Mutational analysis of a minibinder against an antibiotic biosynthesis monooxygenase

The surface covered by the binder ran from a helical stretch of the target, across a loop, to the edge of its β-strands, and combined hydrophobic side chains with exposed backbone groups. The target was an antibiotic biosynthesis monooxygenase from a Rhodospirillaceae bacterium, and the binder was an 83-residue helical miniprotein. All structures and binding effects reported here were computed, and none was measured in the laboratory.

Target sequence: MAIAVTLELKTQPGKGGELVGALKGMLGDTRARQGAQKIEMVVNQDDSDHIVVYEIWDTKEDHQAYMGWRQERGDLDALGGLVAEPPKVTYYDIADPG

Starting binder sequence: ELTAEEALERIKKNDKGFYKEYEKEIKDIVKEAIENAKSYEEAKKIVRKRLPPYTDNPYFFTMMFLARKLLELFRKELEEKNQ

In silico complex, binder last:
């Protein structure tokens, strides 16, 4: 059964646009990963330094494998320089798929 | 610009379970990276390779964030090694 994932990022002041640009460069590969179904990046209308990537995956394990692949590549390093807090990943059961 | 002290305070407020077990591990990893790296870029690679894998690590991003902020304190020193 498919799951939802959120990646919540809160950037240092004024860094939101830079983070969005960095993530845009990555998400094409994310969408091509085994098990990725839907990947959307949204920006809080009241705070452009608050970004959420909303994701639908076949399984939690597929997302974990994807994150391991990103970790091995070193692609996550750029996020560390832009955020004001640790990024937060949350896994959800889909209660109503629409 | 966020300092390492400010970053640690935010972690303590938001991730209280993290502080008890993992802060020392991250400090040890960063210390090893600084001692063994010949450049800031190499130090980032050493830290990346020594972090626990994302799988089965609920604190992965907290560890990554703290390690990055601690390493930034030594960036100028490490960049001088690259000259």
């Amino acid at each position: 059964m498919a799951i939802a994932v959120t990646l919540e990022l809160k950037t240092q002041p004024g860094k939101g646009g830079e983070l969005v640009g960095a993530l845009k460069g990555m998400l094409g590969d994310t969408r091509a990963r085994q098990g990725a179904q839907k990947i959307e990046m949204v920006v809080n209308q009241d705070d452009s330094d608050h970004i959420v990537v909303y994701e639908i995956w076949d399984t939690k394990e597929d997302h974990q494998a994807y994150m391991g692949w990103r970790q091995e590549r070193g692609d996550l390093d750029a996020l560390g320089g832009l955020v004001a807090e640790p990024p937060k990943v949350t896994y959800y059961d889909i209660a109503d798929p629409g | 610009e966020l300092t390492a002290e400010e970053a640690l305070e935010r972690i303590k407020k938001n991730d209280k379970g993290f502080y008890k077990e993992y802060e020392k591990e991250i400090k040890d990893i960063v210390k090893e990276a600084i001692e063994n790296a010949k450049s800031y870029e190499e130090a980032k690679k050493i830290v990346r390779k020594r972090l626990p894998p994302y799988t089965d690590n609920p604190y992965f991003f907290t560890m990554m964030f703290l390690a990055r902020k601690l390493l930034e304190l030594f960036r100028k020193e490490l960049e001088e090694k690259n000259q």

The binder's fourth helix laid F60, F61, T62, M64 and F65 against a largely hydrophobic patch that included target M67, L76, P86, P87 and V89. The preceding loop brought binder Y54 to target Q64, M67 and Y91, while R48 on the third helix reached target D77. Each mutant was compared with the reference, meaning the best design up to that point, which was initially the starting binder. All mutated positions belong to the binder.

The first mutant combined T to P at position 55 with D to N at position 56. In this loop, T55 had only grazed target Q64, and D56 had no persistent contact. Predicted affinity decreased. P55 packed against Q64, N56 found no partner, and binder L2 lost target Q12. Proline may have constrained the loop unfavorably, although the two mutations could not be separated here.

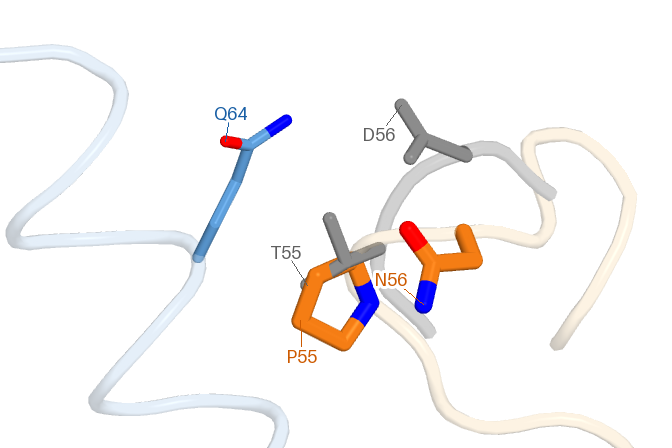
Positions 55 (T to P) and 56 (D to N) near target Q64, with old side chains in gray, new ones in orange and target residues in blue. Throughout, dashed lines are the polar contacts of just the one model drawn; some don't hold up in repeat predictions, and the text doesn't count them.

In the same loop, P to L at position 53 was paired with Y to D at position 54. P53 had brushed target Q71, whereas Y54 had packed on Q64 and M67 and hydrogen-bonded to Y91 and, through its own backbone, to Q71. The mutant ranked worse. L53 reached target M67 and G68, but D54 held no contact, and binder F60 left target Q71 and L76. A short carboxylate was probably a poor substitute for the aromatic ring.

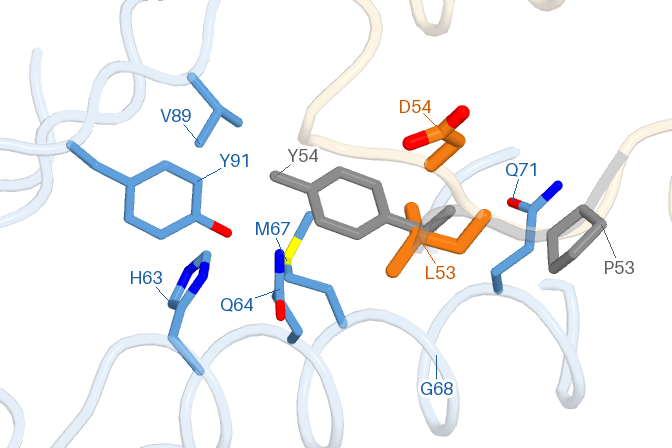
P to L at position 53 and Y to D at position 54, with target Q64, M67, G68, Q71 and Y91.

P to A at position 53 was then made alone, removing the proline ring that skimmed target Q71. Predicted affinity was essentially unchanged, and the reference was kept. A53 touched Q71 just as lightly, suggesting that the ring contributed little.

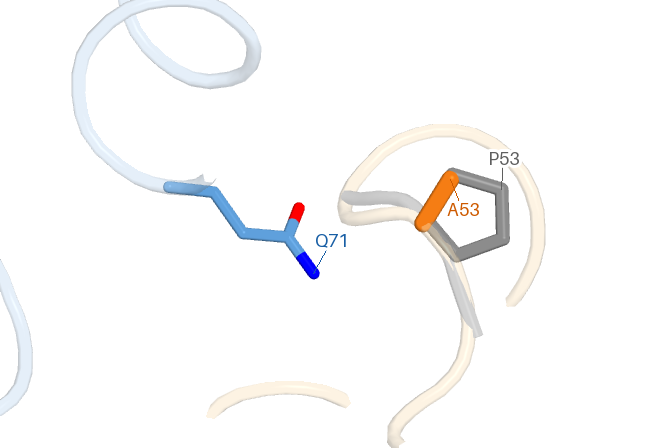
P to A at position 53, beside target Q71.

Near the binder's N terminus, L to M at position 2 replaced a residue that rested on target Q12 and A84. The mutant ranked about level with the reference and was not adopted. M2 retained only A84, so packing on Q12 appeared dispensable.

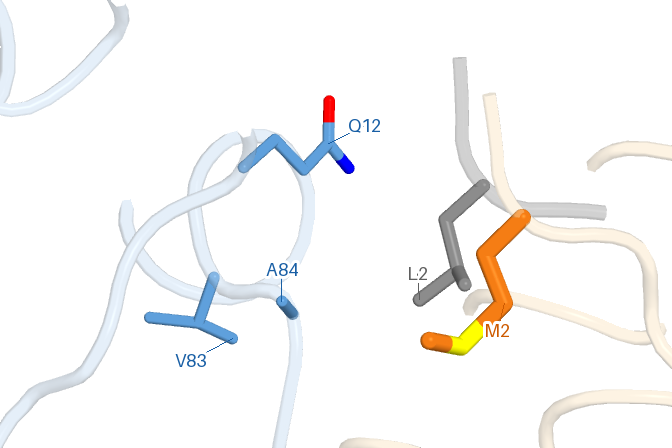
L to M at position 2, with target Q12, V83 and A84.

On the fourth helix, F to M at position 61 was combined with T to V at position 62. F61 had lain against target M67, L76, P87 and V89, and T62 against P86. The pair was predicted to weaken binding. V62 preserved the P86 contact, but M61 kept only P87, and binder L2 and R10 lost target A84. The flexible methionine probably filled the hydrophobic patch less completely than the ring.

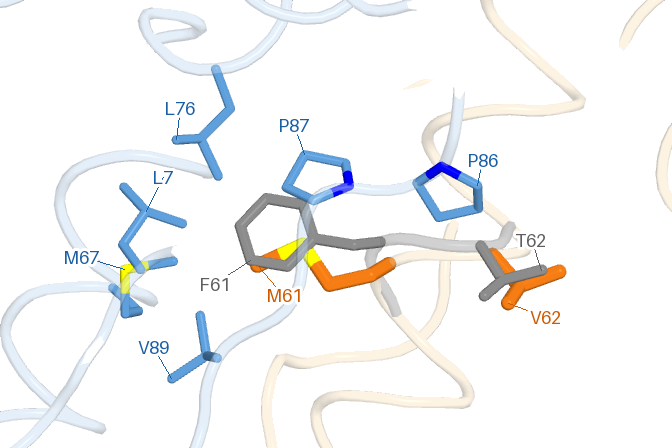
F to M at position 61 and T to V at position 62, with target M67, L76, P86, P87 and V89.

R to A at position 68 truncated a side chain that hydrogen-bonded to the backbone of target D77 and packed on G80. There was no appreciable change in predicted affinity, and the reference stood. A68 made no lasting contact, and binder P52 lost its backbone hydrogen bond to target Q71. The arginine's interactions may have barely repaid the cost of immobilizing it.

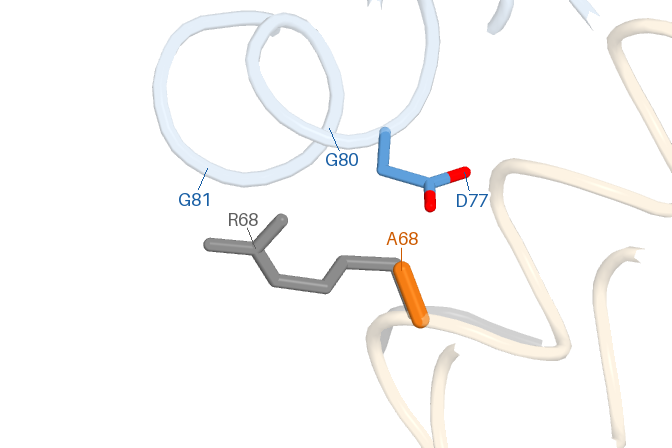
R to A at position 68, with target D77, G80 and G81.

R to E at position 48 reversed the charge of a residue that packed on target G74 and formed a salt bridge with D77. Predicted affinity increased, and this mutant became the reference. E48 packed on target Q71, G74 and L76, bonded to Q71 through its own backbone, and hydrogen-bonded to the backbone of D75, L76 and D77. Binder K44 took over the salt bridge, although binder E41 now lay near the like charge of D77. The gain plausibly came from the carboxylate accepting hydrogen bonds from exposed backbone amides.

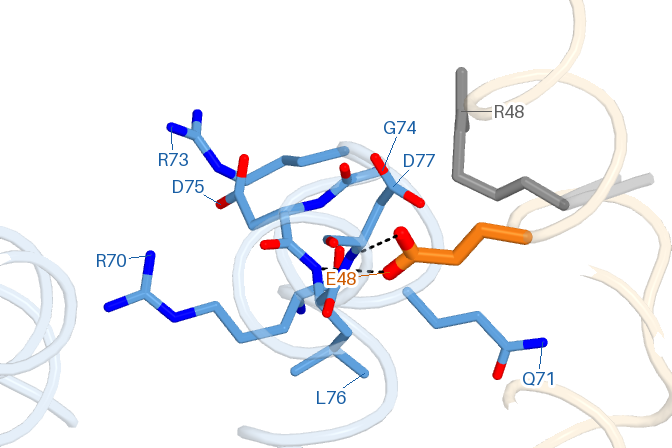
R to E at position 48, with target Q71, G74, D75, L76 and D77.

The reversion E to R at position 48 was next combined with M to L at position 64. E48 had held the target backbone from D75 to D77, and binder M64 had packed on target L76. This mutant ranked worse. L64 still met L76, while R48 displaced binder K44 as the partner of D77. Loss of the glutamate's hydrogen bonds was a likely cause, though the leucine may have contributed.

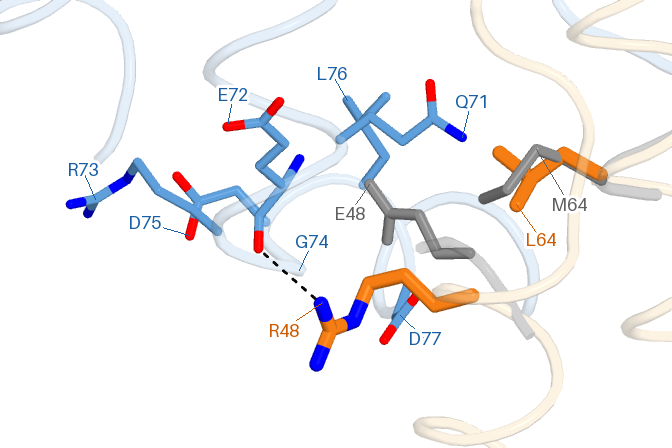
E to R at position 48 and M to L at position 64, with target Q71, G74, L76 and D77.

Another mutant joined R to N at position 10 with E to R at position 48. R10 had hydrogen-bonded to the backbone of target A84, and E48 to that of D75 through D77. Binding was predicted to weaken. N10 made no stable contact, and R48 was left with target G74 and the D77 salt bridge. Backbone hydrogen bonds had disappeared at both sites, and either loss could have mattered.

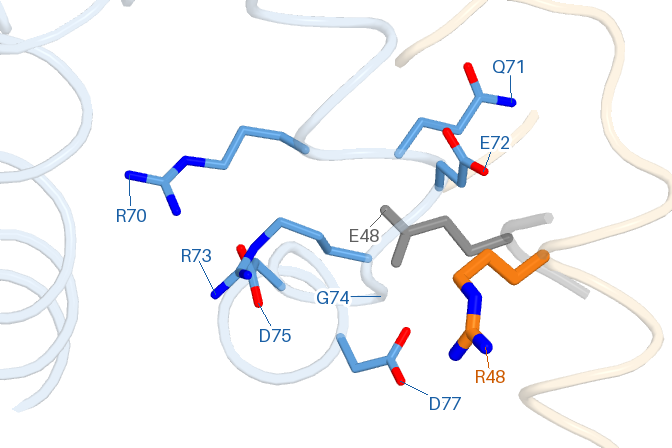
E to R at position 48, with target Q71, G74, D75 and D77.

T to P at position 55, where the threonine lightly touched target Q64, was then examined by itself. Predicted affinity fell sharply. P55 packed on Q64, and binder P52 lost its backbone bond to target Q71. That bond had also vanished without penalty in the position 68 mutant, so a better explanation may be that proline, being rigid and lacking an amide hydrogen, strained the loop.

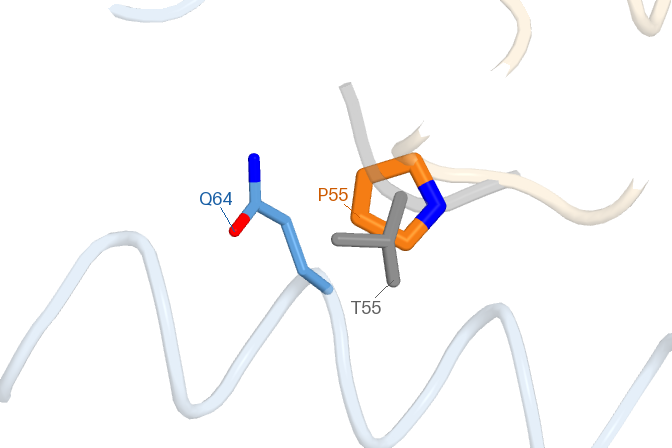
T to P at position 55, next to target Q64.

T to P at position 55 was also paired with F to W at position 65. T55 had been at the fringe of target Q64, and F65 had covered target V83, A84, E85 and P86. The mutant ranked far worse. The loop contacts changed as before, and W65 kept all its predecessor's partners except V83. Since proline alone had been so costly, little could be concluded about tryptophan.

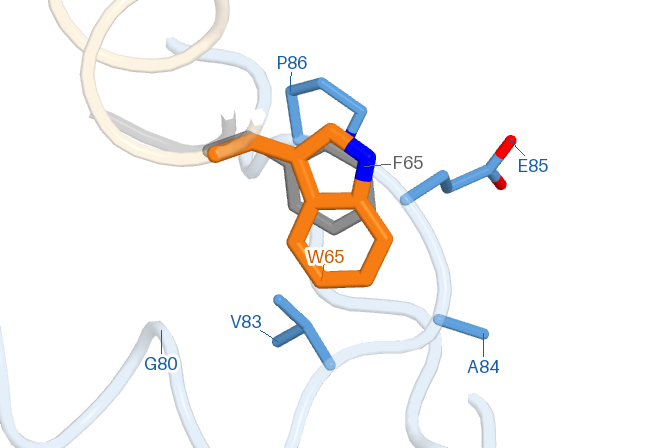
F to W at position 65, with target V83, A84, E85 and P86.

I to L at position 11 was introduced together with D to N at position 56. I11, on the first helix, had no regular target contact, and D56 only brushed target Q64. These mutations were predicted to strengthen binding, and both entered the reference. L11 lightly touched target P86, and N56 hydrogen-bonded to Q64. A neutral amide, able both to donate and to accept, may suit glutamine in a loop free of P55, but neither mutation was tested alone.

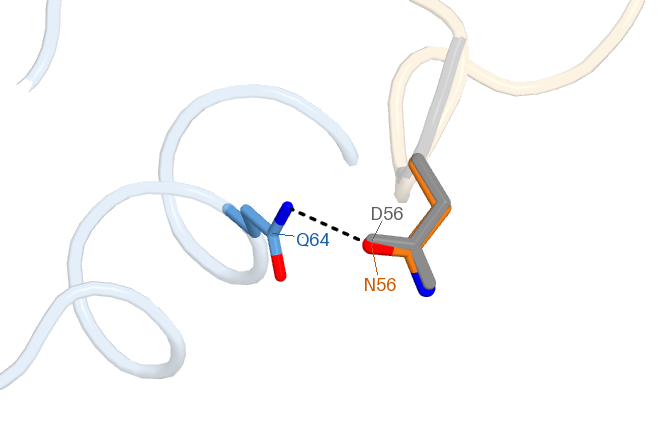
D to N at position 56, facing target Q64.

F to Q at position 61 exchanged the ring lying on target M67, P87 and V89 for a polar amide. The mutant ranked far below the reference. No reliable bound arrangement was obtained, so new contacts could not be assigned. Glutamine was presumably ill suited to burial on this hydrophobic surface.

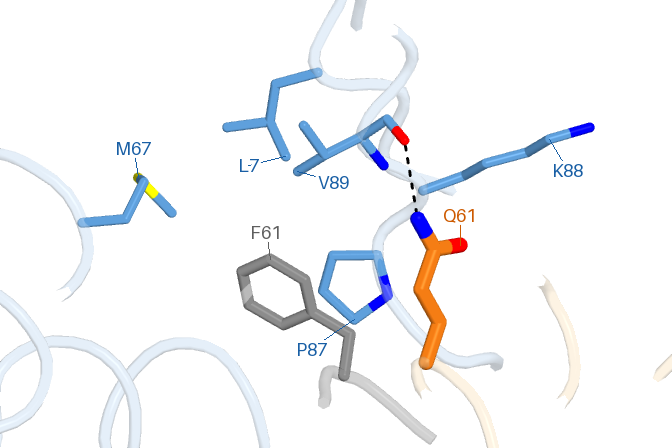
F to Q at position 61, with target L7, M67, P87 and V89.

K to L at position 45 was accompanied by M to D at position 64. K45 had hydrogen-bonded to the backbone of target G74, and binder M64 had rested on target L76. Predicted affinity decreased greatly. Neither new residue engaged the target, and binder E48 lost its packing on target Q71 and L76 and its bond to D77. Removing a hydrogen-bond donor and placing a charge near L76 could each have been harmful.

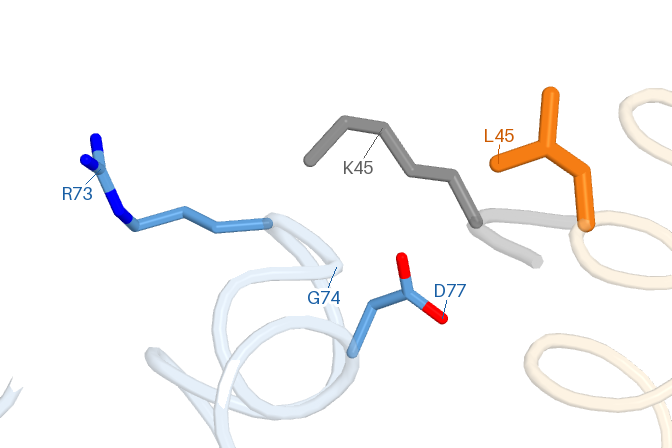
K to L at position 45, with target R73, G74 and D77.

Y to H at position 54 was combined with K to I at position 69. Y54 had contacted target Q64, M67, Q71 and Y91, while K69 only skirted target Q12, G80 and V83. A large loss of affinity was predicted. H54 kept the tyrosine's contacts apart from the hydrogen bond to Y91, and I69 had none. Histidine was probably too short to reach Y91, although an effect of the isoleucine could not be excluded.

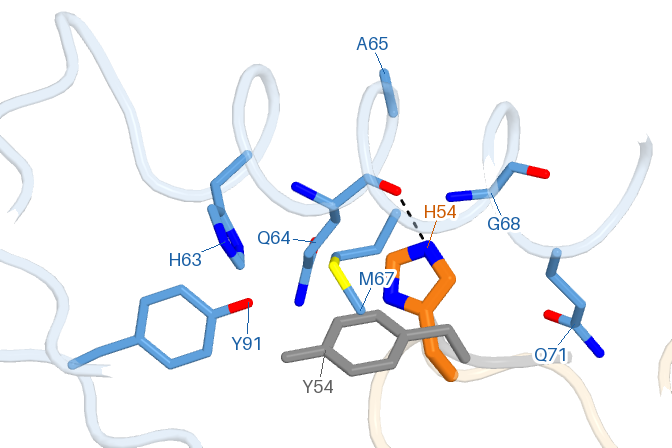
Y to H at position 54, with target Q64, M67, Q71 and Y91.

E to R at position 48 was then paired with F to Y at position 65. E48 had been bonded to the backbone of target L76 and D77, and F65 had packed along target V83 to P86. The mutant ranked better and became the reference. Y65 retained that packing and added a hydrogen bond to the backbone of A84. R48 bridged to D77 and bonded to the backbone of Q71, while binder L11 settled on target P86 and binder K69 bonded to the backbone of target G80. As the earlier reversions had ranked worse, the tyrosine hydroxyl was a plausible source of the gain, but its effect was not isolated.

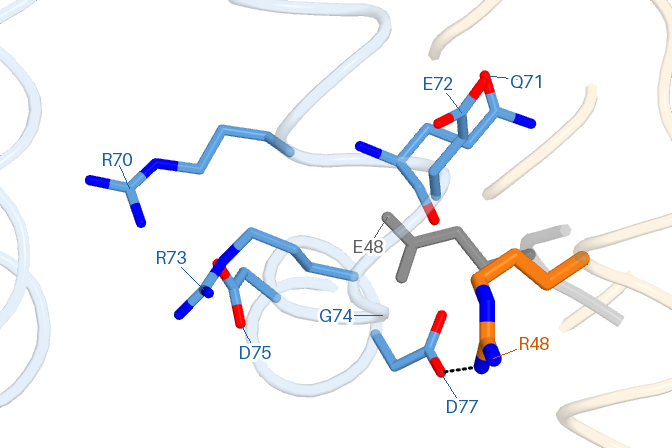
E to R at position 48, with target Q71, G74 and D77.

R to I at position 10 and P to Q at position 53 altered two marginal residues, R10 grazing target A84 and E85, and P53 grazing Q71. Binding was predicted to weaken substantially. I10 had no contact and Q53 remained peripheral, while binder L2 lost a backbone bond to target Q12 and R48 its packing on Q71. These modest changes did not explain so large an effect.

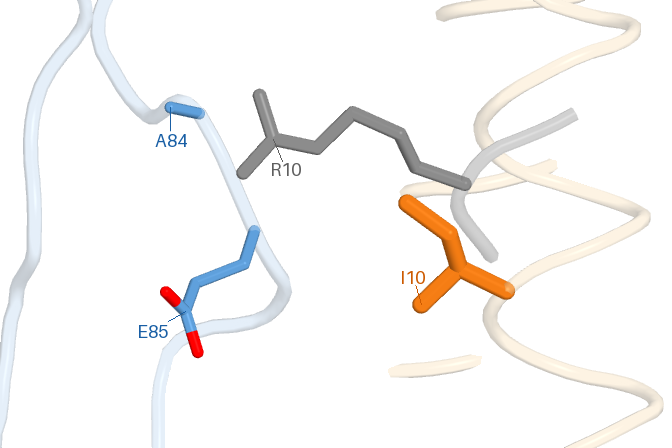
R to I at position 10, with target A84 and E85.

F to M at position 61 was revisited with K to R at position 69. F61 had packed on target M67, L76, P87 and V89, and K69 had bonded to the backbone of G80. Predicted affinity declined. M61 kept only M67 and P87, R69 bonded to the backbone of target V83 instead, and binder L2 lost its bond to Q12. Reduced coverage by methionine was again a likely contributor.

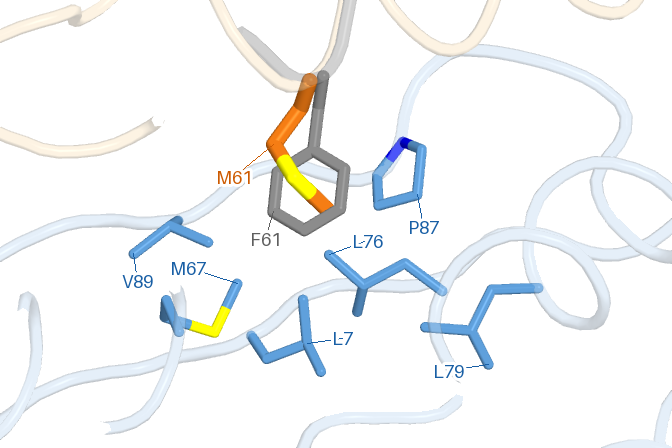
F to M at position 61, with target M67, L76, P87 and V89.

The best design overall was therefore the reference that acquired Y65. It carried I to L at position 11, D to N at position 56 and F to Y at position 65, with position 48 restored to arginine. It ranked far better than the starting binder, and its interface was predicted with confidence.

Final binder sequence: ELTAEEALERLKKNDKGFYKEYEKEIKDIVKEAIENAKSYEEAKKIVRKRLPPYTNNPYFFTMMYLARKLLELFRKELEEKNQ

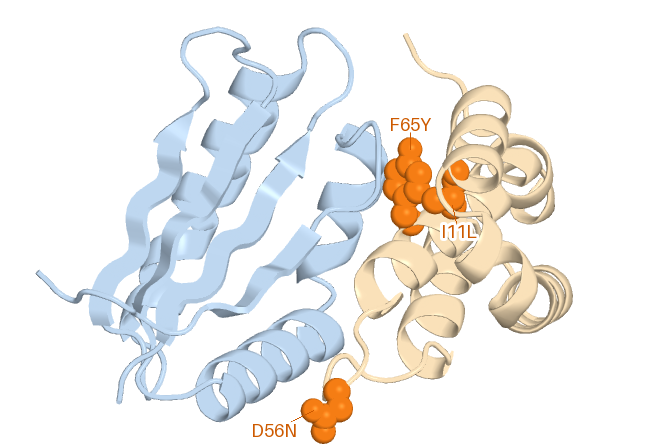
The final complex, with the target in pale blue, the binder in pale orange and side chains that differ from the start as orange spheres.

Taken together, the predictions favored a hydrophobic center bordered by hydrogen bonds. The center was phenylalanine at binder position 61, covering target M67, L76, P87 and V89, supported by F60 and M64 on target L76. Tyrosine was favored at position 54, reaching target Y91, and apparently at position 65, packing along target V83 to P86 and bonding to the backbone of A84. Leucine at 11 and asparagine at 56, facing target P86 and Q64, were favorable as a pair. Position 48 could use glutamate against the target backbone, the better choice in the single direct comparison, or arginine against D77 in the presence of Y65. Methionine at 2 and alanine at 53 or 68 were tolerated. The predictions argued most clearly against proline at 55 and glutamine at 61 and, on the weaker evidence of paired mutations, against methionine at 61, aspartate at 64, and shorter side chains at 10 and 54.